The binder covers an exposed strand of the damage-inducible protein CinA, along with the loops at its ends and a neighboring helix. The binder's second strand pairs with this edge, while its first helix lies against the target helix.

Target sequence: MKAEELLLLARAHGFHLATAESCTGGMVGASITKIPGSSDVYLGGFVTYSNKAKETLLSVPSSCLEMHGAVSQQTALAMAAGCSASFDDCLAVSITGVAGPGGGTAAKPVGLVYIATAMGMTHEVKRFLFSGGRDEVRQQACEQALASLGRHILAHL

Starting binder sequence: MEDIKIEITFPGKLSKEEMKKIADILFEAAAKYVEEEDPNLKKGEEDSIRQEIDGNKITLEIR

Modelled complex:
Amino acid sequence: MKAEELLLLARAHGFHLATAESCTGGMVGASITKIPGSSDVYLGGFVTYSNKAKETLLSVPSSCLEMHGAVSQQTALAMAAGCSASFDDCLAVSITGVAGPGGGTAAKPVGLVYIATAMGMTHEVKRFLFSGGRDEVRQQACEQALASLGRHILAHL
Amino acid sequence: MEDIKIEITFPGKLSKEEMKKIADILFEAAAKYVEEEDPNLKKGEEDSIRQEIDGNKITLEIR
């Protein structure tokens, strides 16, 4: 789903959006705000590139980061939930993953990305293993973050 | 792996906090199950865990 289509959908159905980004570095927020009039539905976002930022800004529990790491189902959900709560239970998306070229392990290889959405008591976490280098992983993660927001809205209709 | 859907309906009225605690336990179990059954996806693959609390009902889906 393109950012233009997402904004039209959110506006038509009364959704407000926020973003909590790590490996995408602000690309999702930028792709949304690039569209004129996005402020009608887009509230803002966080770039929580470190574990400290996830804890401080999004209230991700330190125990979650210790037990599961920054790249996990549980951390992605906690990031999205913290983001949603910061904006009065808006529809939030979170992105955390291993963009590369380094930083991968056998358990968490380069290209592994978790994308979560949360609003109130409804949430989803998707796990992806993207192909390509750092730029390609980040771009695919951005596209899938927009798709995840769209999917949430459509499931709510 | 086939889609899995779990639906739990509570006949009594639980508080929002109680429902959330149960939902969190269910989510943690689902996350563990997915990672154990498919610890490494193939390139281009994806999976998802979706959860919703609606009134006295918790729904969790694994795709």
């Amino acid at each position: 789903m393109k950012a233009e289509e997402l904004l039209l959908l959110a506006r038509a159905h009364g959704f407000h959006l926020a973003t909590a980004e790590s490996c995408t570095g602000g690309m999702v927020g930028a792709s949304i705000t690039k569209i004129p009039g996005s402020s009608d539905v887009y509230l803002g976002g966080f770039v929580t590139y470190s574990n400290k930022a996830k804890e401080t800004l999004l209230s991700v529990p330190s125990s979650c980061l210790e037990m599961h790491g920054a790249v996990s189902q549980q951390t992605a959900l906690a990031m999205a939930a913290g983001c949603s709560a910061s904006f009065d239970d808006c529809l939030a998306v979170s992105i955390t993953g291993v963009a590369g070229p380094g930083g991968g392990t056998a358990a968490k290889p380069v290209g592994l990305v978790y994308i979560a959405t949360a609003m109130g008591m409804t949430h989803e976490v998707k796990r992806f293993l993207f192909s390509g280098g750092r730029d390609e992983v980040r771009q695919q993660a951005c596209e899938q973050a927009l798709a995840s927001l769209g999917r949430h809205i459509l499931a709510h209709l | 792996m086939e889609d899995i859907k779990i639906e739990i309906t509570f006949p009594g009225k639980l508080s929002k906090e109680e429902m959330k605690k149960i939902a969190d336990i269910l989510f943690e179990a689902a996350a563990k199950y997915v990672e154990e059954e498919d610890p490494n996806l193939k390139k281009g693959e994806e999976d998802s865990i979706r959860q919703e609390i609606d009134g006295n009902k918790i729904t969790l889906e694994i795709r």

All structures and outcomes here are computed, reflecting predicted interface quality without support from experiment.

At the start, binder D47, I49, Q51 and I53 form backbone hydrogen bonds with target R127, V125, H123 and M121, respectively. Binder F27 rests against target Q73, L77, H123 and V125, and a binder loop reaches target L129. Below, positions up to 63 belong to the binder and higher numbers to the target.

## Variant 1: positions 41, 43 and 47

Changing L to I at position 41, K to R at position 43 and D to G at position 47 is predicted to be harmful, so the starting design remains the running best. Glycine keeps the backbone bond to target R127 but has no side chain to replace the aspartate's salt bridge and packing. I41 loses contact with target F128, and binder E45 loses its backbone bond to L129. Since R43 preserves the lysine's contacts, the other substitutions are likelier causes.

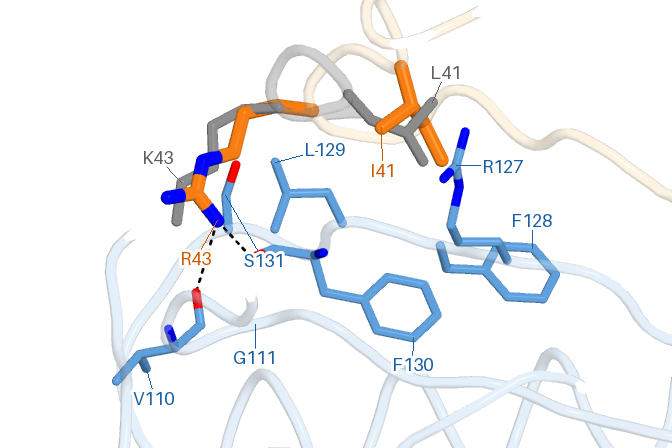
K to R at position 43 and L to I at position 41, with old side chains in gray, new ones in orange and target residues, including R127, F128 and L129, in blue. Here and below, any dashes link polar atoms that lie close in one sampled model; the text goes by what most predictions agree on, which may be fewer bonds.

## Variant 2: positions 38 and 49

With D to E at position 38 and I to F at position 49, the design scores far below the running best. Both positions keep their backbone bonds, to target R127 and V125 respectively, but binder A31 no longer touches Q73. A bulky ring at position 49 may displace the binder helix, although the contacts alone hardly explain so large a drop.

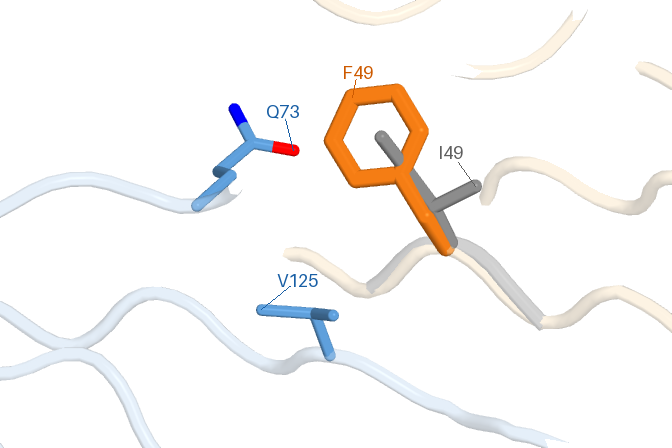
I to F at position 49, with target Q73 and V125.

## Variant 3: positions 43 and 48

The pairing of K to R at position 43 with S to A at position 48 is predicted to be harmless, but offers no gain and is not kept. R43 adds a hydrogen bond to the backbone of target V110, and binder R50 gains one to H156. Alanine still touches target K126 but gives up E124. Extra hydrogen bonds evidently do not guarantee a better prediction.

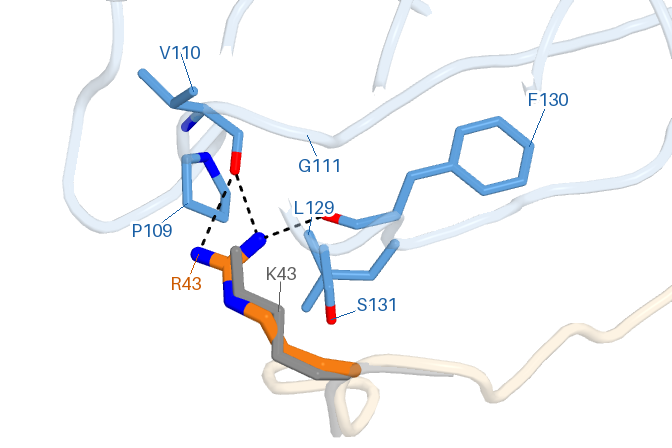
K to R at position 43, with target V110, L129, F130 and S131.

## Variant 4: positions 43 and 47

A variant carrying K to R at position 43 and D to P at position 47 is expected to be a much weaker binder. Position 47 loses its backbone bond and salt bridge to target R127, and binder G44 and E45 lose their backbone bonds to L129. R43 retains only its contact with target S131. Because arginine is tolerated in variant 3, proline is the probable cause: it lacks the amide hydrogen used in strand pairing.

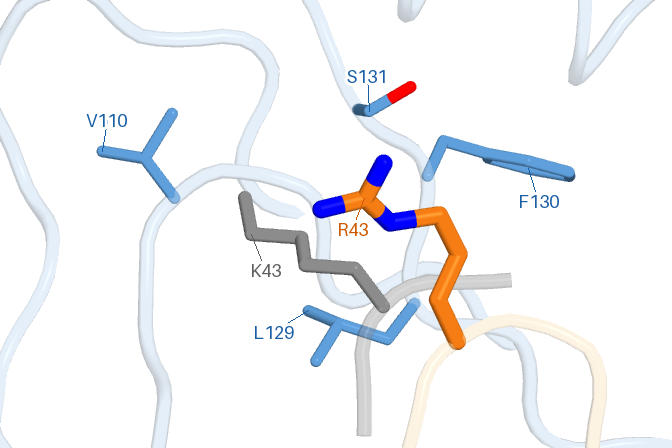
K to R at position 43, beside target V110, L129, F130 and S131.

## Variant 5: positions 50 and 51

With R to K at position 50 and Q to I at position 51, the design is predicted to bind better and becomes the running best. K50 lies against target E124 as the arginine does. I51 gives up a side-chain hydrogen bond to target H123 but keeps the backbone bond and packing. In the binder helix, F27 now reaches target Q74, and E35 forms hydrogen bonds with Q73 and Y114. Isoleucine favors strands and may help seat the binder, though neither substitution is tested alone.

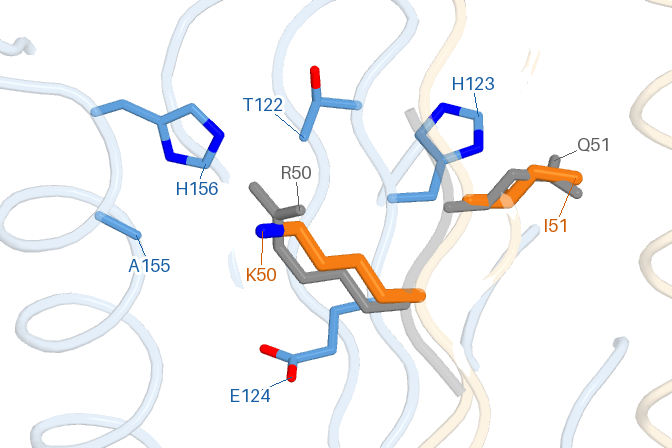
R to K at position 50 and Q to I at position 51, with target T122, H123 and E124.

## Variant 6: positions 34 and 52

Introducing V to W at position 34 and E to Q at position 52 is predicted to be very harmful. In the running best, V34 only grazes target Q73 and R127, while E52 rests on T122. The variant cannot be placed reliably on the target, so its contacts offer no explanation. Tryptophan may simply be too large for the space valine occupies.

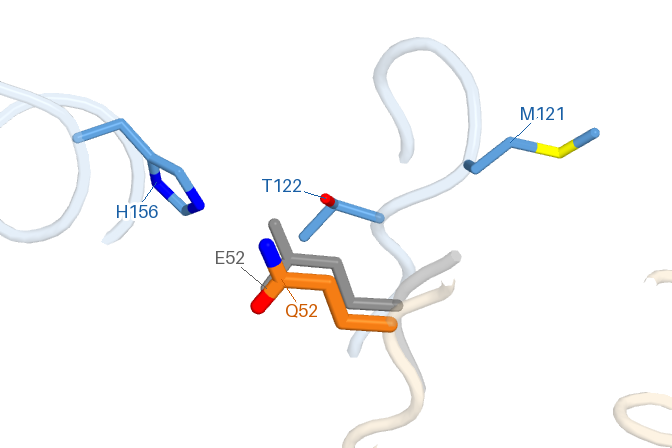
E to Q at position 52, with target M121, T122 and H156.

## Variant 7: positions 48 and 50

The variant with S to I at position 48 and K to L at position 50 scores below the running best. I48 touches target E124 as well as the serine's partner, K126, and L50 still meets E124. Elsewhere, binder E45 and I53 lose backbone bonds at opposite ends of the paired segment. Hydrocarbon side chains may be poor partners for this charged patch, since they cover its charges without compensating for them.

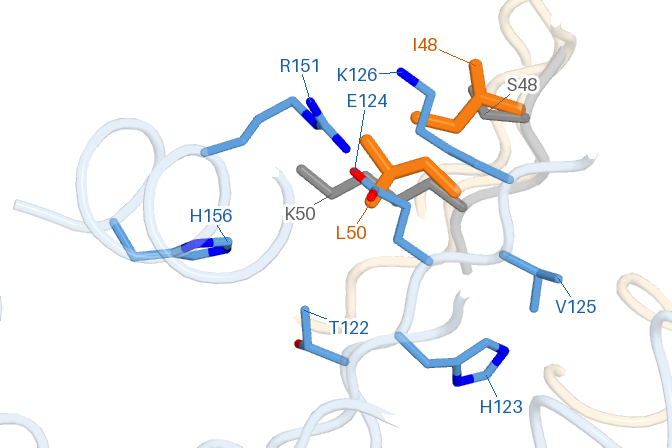
S to I at position 48 and K to L at position 50, with target E124 and K126.

## Variant 8: positions 43 and 48

Together, K to P at position 43 and S to T at position 48 are predicted to be helpful, and both are carried forward. T48 adds contact with target E124 and a hydrogen bond to K126. Threonine has the strand-favoring branched shape of isoleucine but keeps a hydroxyl, which plausibly suits these charged neighbors. P43 stays against target L129 while giving up F130 and S131. It may compensate by stiffening the loop, so the credit cannot be assigned to either alone.

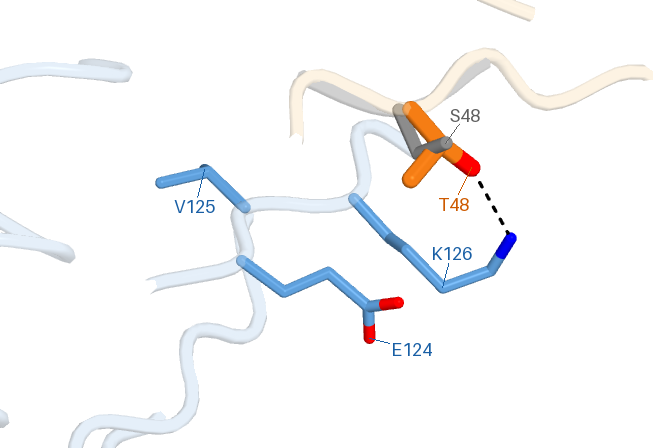
S to T at position 48, with target E124, V125 and K126.

## Variant 9: positions 42, 46 and 50

Combining K to E at position 42, E to F at position 46 and K to R at position 50 leaves the prediction about level, and none is kept. F46 trades a salt bridge with target K126 for packing against it and still touches F128. Position 42 remains at the fringe, while R50 draws back from target E124. The salt bridge from position 46 thus appears replaceable.

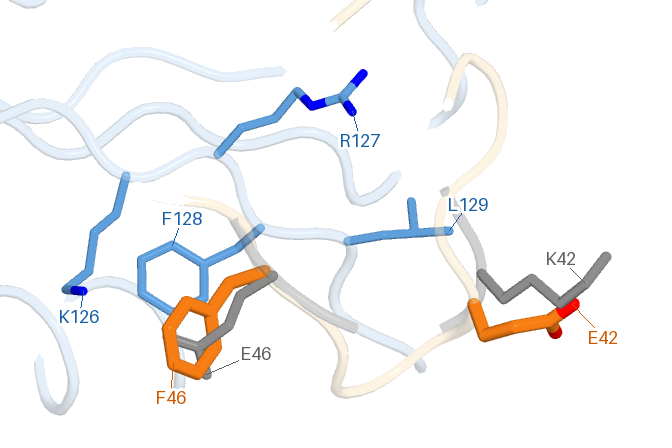
E to F at position 46 and K to E at position 42, with target K126, F128 and L129.

## Variant 10: positions 46 and 53

Changing E to D at position 46 and I to E at position 53 is predicted to be harmless, without displacing the running best. The shorter aspartate preserves the salt bridge to target K126 and contact with F128. E53 still lies against target M121 but loses the backbone bond. New contacts from binder M19 to M121 and from E52 to H156 may offset that loss.

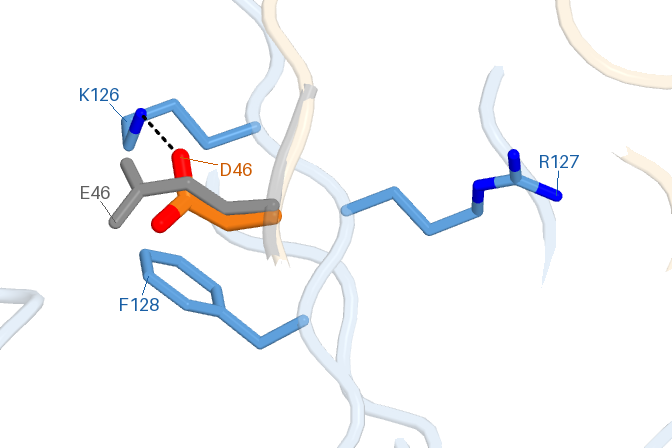
E to D at position 46, with target K126, R127 and F128.

## Variant 11: positions 35, 41 and 46

With E to V at position 35, L to I at position 41 and E to N at position 46, the design scores about level with the running best and is set aside. Valine gives up the glutamate's hydrogen bonds to target Q73 and Y114 and its salt bridge to R127. I41 loses target F128, and N46 replaces the salt bridge to K126 with a hydrogen bond. The contacts do not explain why these losses cost so little.

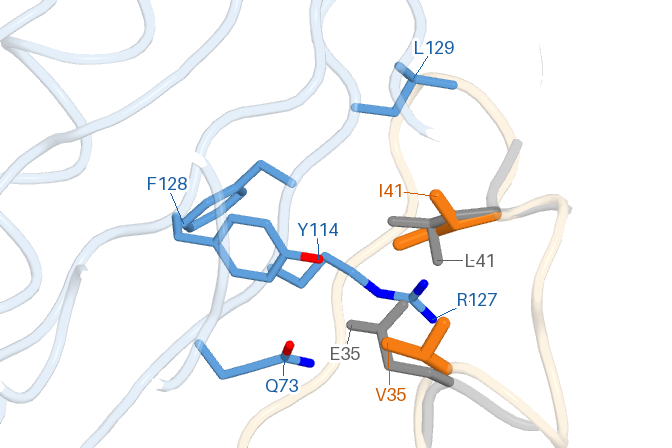
L to I at position 41 and E to V at position 35, with target Q73, Y114, R127 and F128.

## Variant 12: positions 45 and 53

A design with E to Y at position 45 and I to V at position 53 is predicted to bind worse. Y45 gains a backbone bond to target L129, which the glutamate only brushes. V53 still touches target M121 but exchanges its backbone pairing there for a bond to T122. Binder E28 and E35 also lose contacts with Q74, Q73 and R127, suggesting that a looser helix outweighs the gain in the loop.

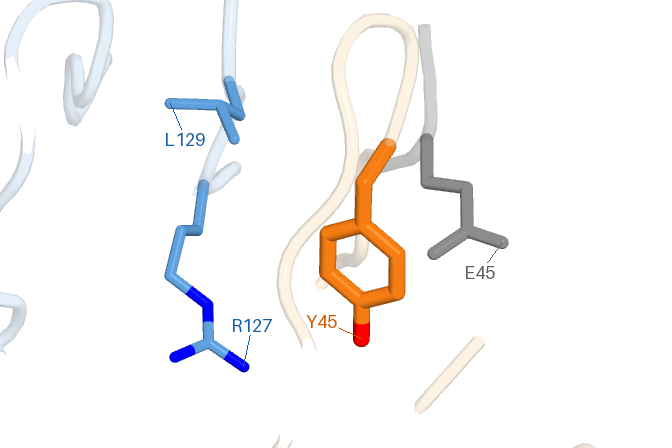
E to Y at position 45, with target R127 and L129.

## Variant 13: positions 27 and 43

The substitutions F to L at position 27 and P to N at position 43 are expected to give a much weaker binder. The phenylalanine ring spans target Q73, Q74, L77 and V125, whereas leucine reaches only L77. Binder E35 loses its hydrogen bonds to Q73 and Y114, and N43 scarcely meets L129, where proline packs. The ring probably braces the binder across the target's helix and strand, though the loop substitution may share the blame.

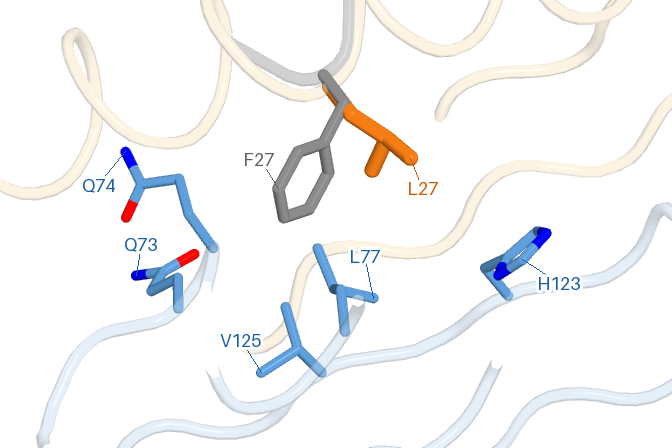
F to L at position 27, with target Q73, Q74, L77 and V125.

## Variant 14: positions 20, 41 and 46

The variant with K to E at position 20, L to P at position 41 and E to V at position 46 scores above the running best and replaces it. V46 keeps contact with target F128 and adds packing and a backbone bond to R127, while binder E45 takes over the salt bridge to K126. Binder V34 also gains a backbone hydrogen bond to R127. E20 touches target M121 as the lysine does, and P41 loses most of the leucine's contacts. Proline and valine may together reshape the entry into the strand so that it pairs better.

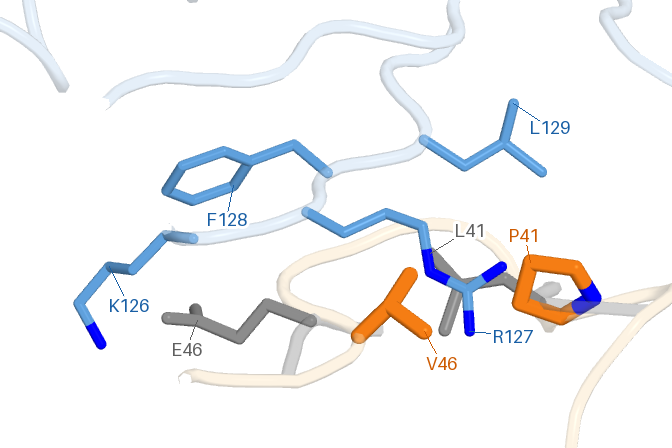
E to V at position 46 and L to P at position 41, with target K126, R127, F128 and L129.

## Variant 15: positions 34 and 49

Changing V to L at position 34 and I to M at position 49 is predicted to be very harmful. Their backbone bonds to target R127 and V125 survive, but binder E35 loses its hydrogen bonds to Q73 and Y114 and its packing against R127. Read alongside variants 2 and 6, this suggests that V34 and I49 set the position of the helix, and that longer or bulkier side chains disturb it.

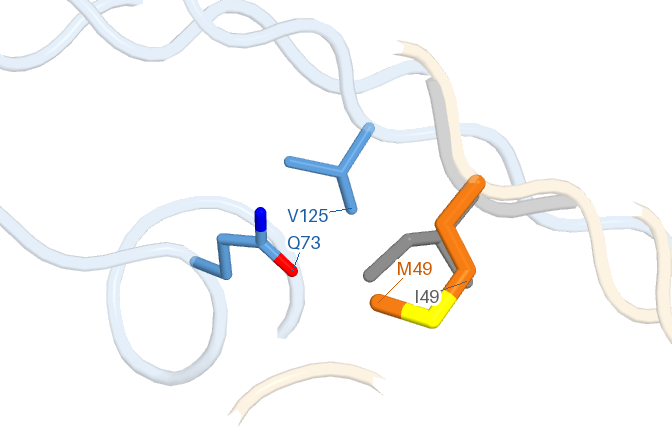
I to M at position 49, with target Q73 and V125.

## Variant 16: positions 45, 48 and 52

With E to W at position 45, T to N at position 48 and E to V at position 52, the design is predicted to bind far worse. Packing persists at each position, but target K126 loses both the salt bridge from E45 and the hydrogen bond from T48, as N48 bonds to E124 instead. V52 cannot reproduce the glutamate's hydrogen bond to target T122, and binder E35 loses its salt bridge to R127. Stripping polar partners from this basic surface is a likely cause.

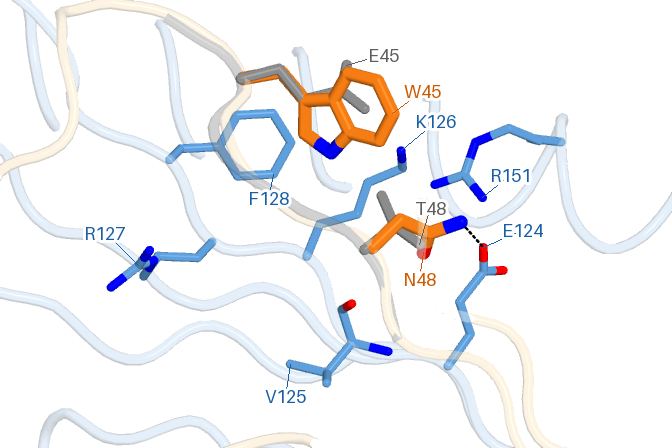
T to N at position 48 and E to W at position 45, with target E124, K126 and F128.

## Variant 17: positions 35, 44 and 52

The combination of E to F at position 35, G to N at position 44 and E to W at position 52 scores far below the running best. F35 packs broadly against target Q73, Y114, V125 and R127, but binder F27 loses Q73 and Q74. N44 forfeits the backbone bond to target L129, and W52 the hydrogen bond to T122. Since valine is tolerated at position 35 in variant 11, crowding by the ring or the other substitutions seems a better explanation than the missing glutamate there.

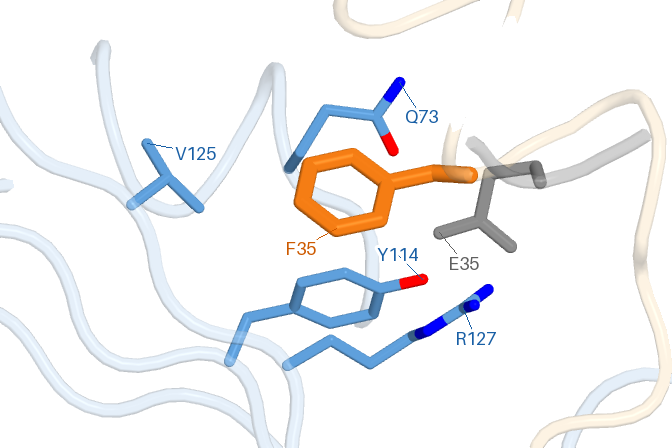
E to F at position 35, with target Q73, Y114, V125 and R127.

## Variant 18: positions 28 and 47

A variant carrying E to R at position 28 and D to N at position 47 is expected to be a weaker binder. E28 forms hydrogen bonds with target H68 and Q74, whereas arginine finds no lasting partner. N47 still bonds to target R127 but loses the salt bridge and a hydrogen bond to Q73. Binder D38 picks up a salt bridge to R127, apparently too little to repay these losses.

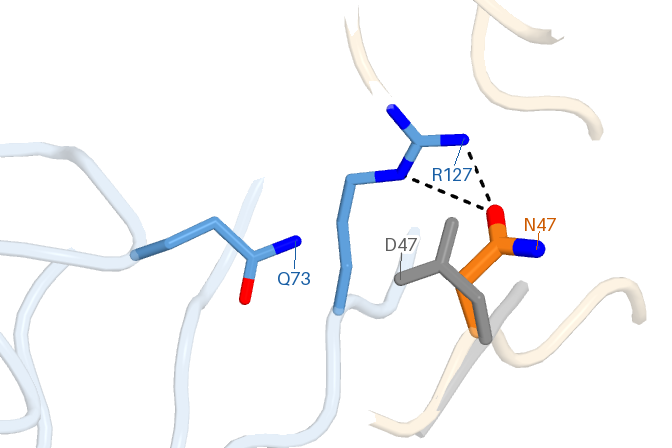
D to N at position 47, with target Q73 and R127.

## What the target wants from a binder

The overall best is variant 14, which includes the substitutions of variants 5 and 8 and is predicted to bind far better than the start.

Final binder sequence: MEDIKIEITFPGKLSKEEMEKIADILFEAAAKYVEEEDPNPKPGEVDTIKIEIDGNKITLEIR

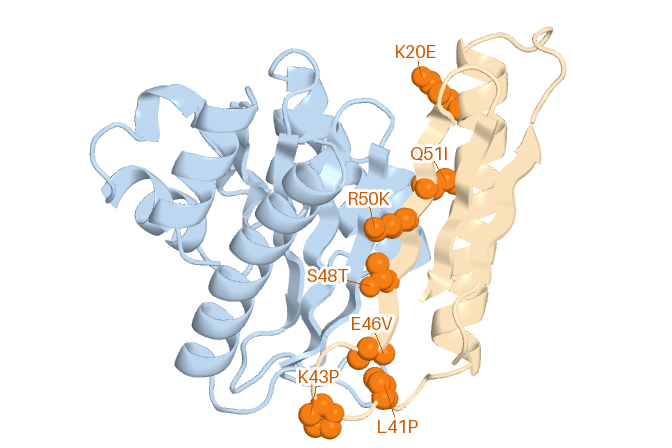
The whole final complex, with the target in pale blue, the binder in pale orange and side chains that differ from the start as orange spheres.

The predictions favor a binder that pairs its backbone with the target edge from M121 to L129, through positions 44, 46, 47, 49, 51 and 53. Branched, strand-favoring side chains suit positions 46, 49 and 51. Around them, the preferred side chains match the target's polar groups: aspartate at 47 for R127, glutamate at 45 and threonine at 48 for K126, and glutamate at 52 for T122. In the binder helix, the predictions favor an aromatic ring at 27, glutamate at 28 and a compact valine at 34. E35 is well connected but appears replaceable, and the loop accommodates prolines at 41 and 43.

The predictions disfavor proline or a neutral residue at 47, longer or bulkier side chains at 34 and 49, a smaller one at 27, and a hydrophobic pair at 48 and 50. Because every variant combines substitutions, each of these preferences remains an inference.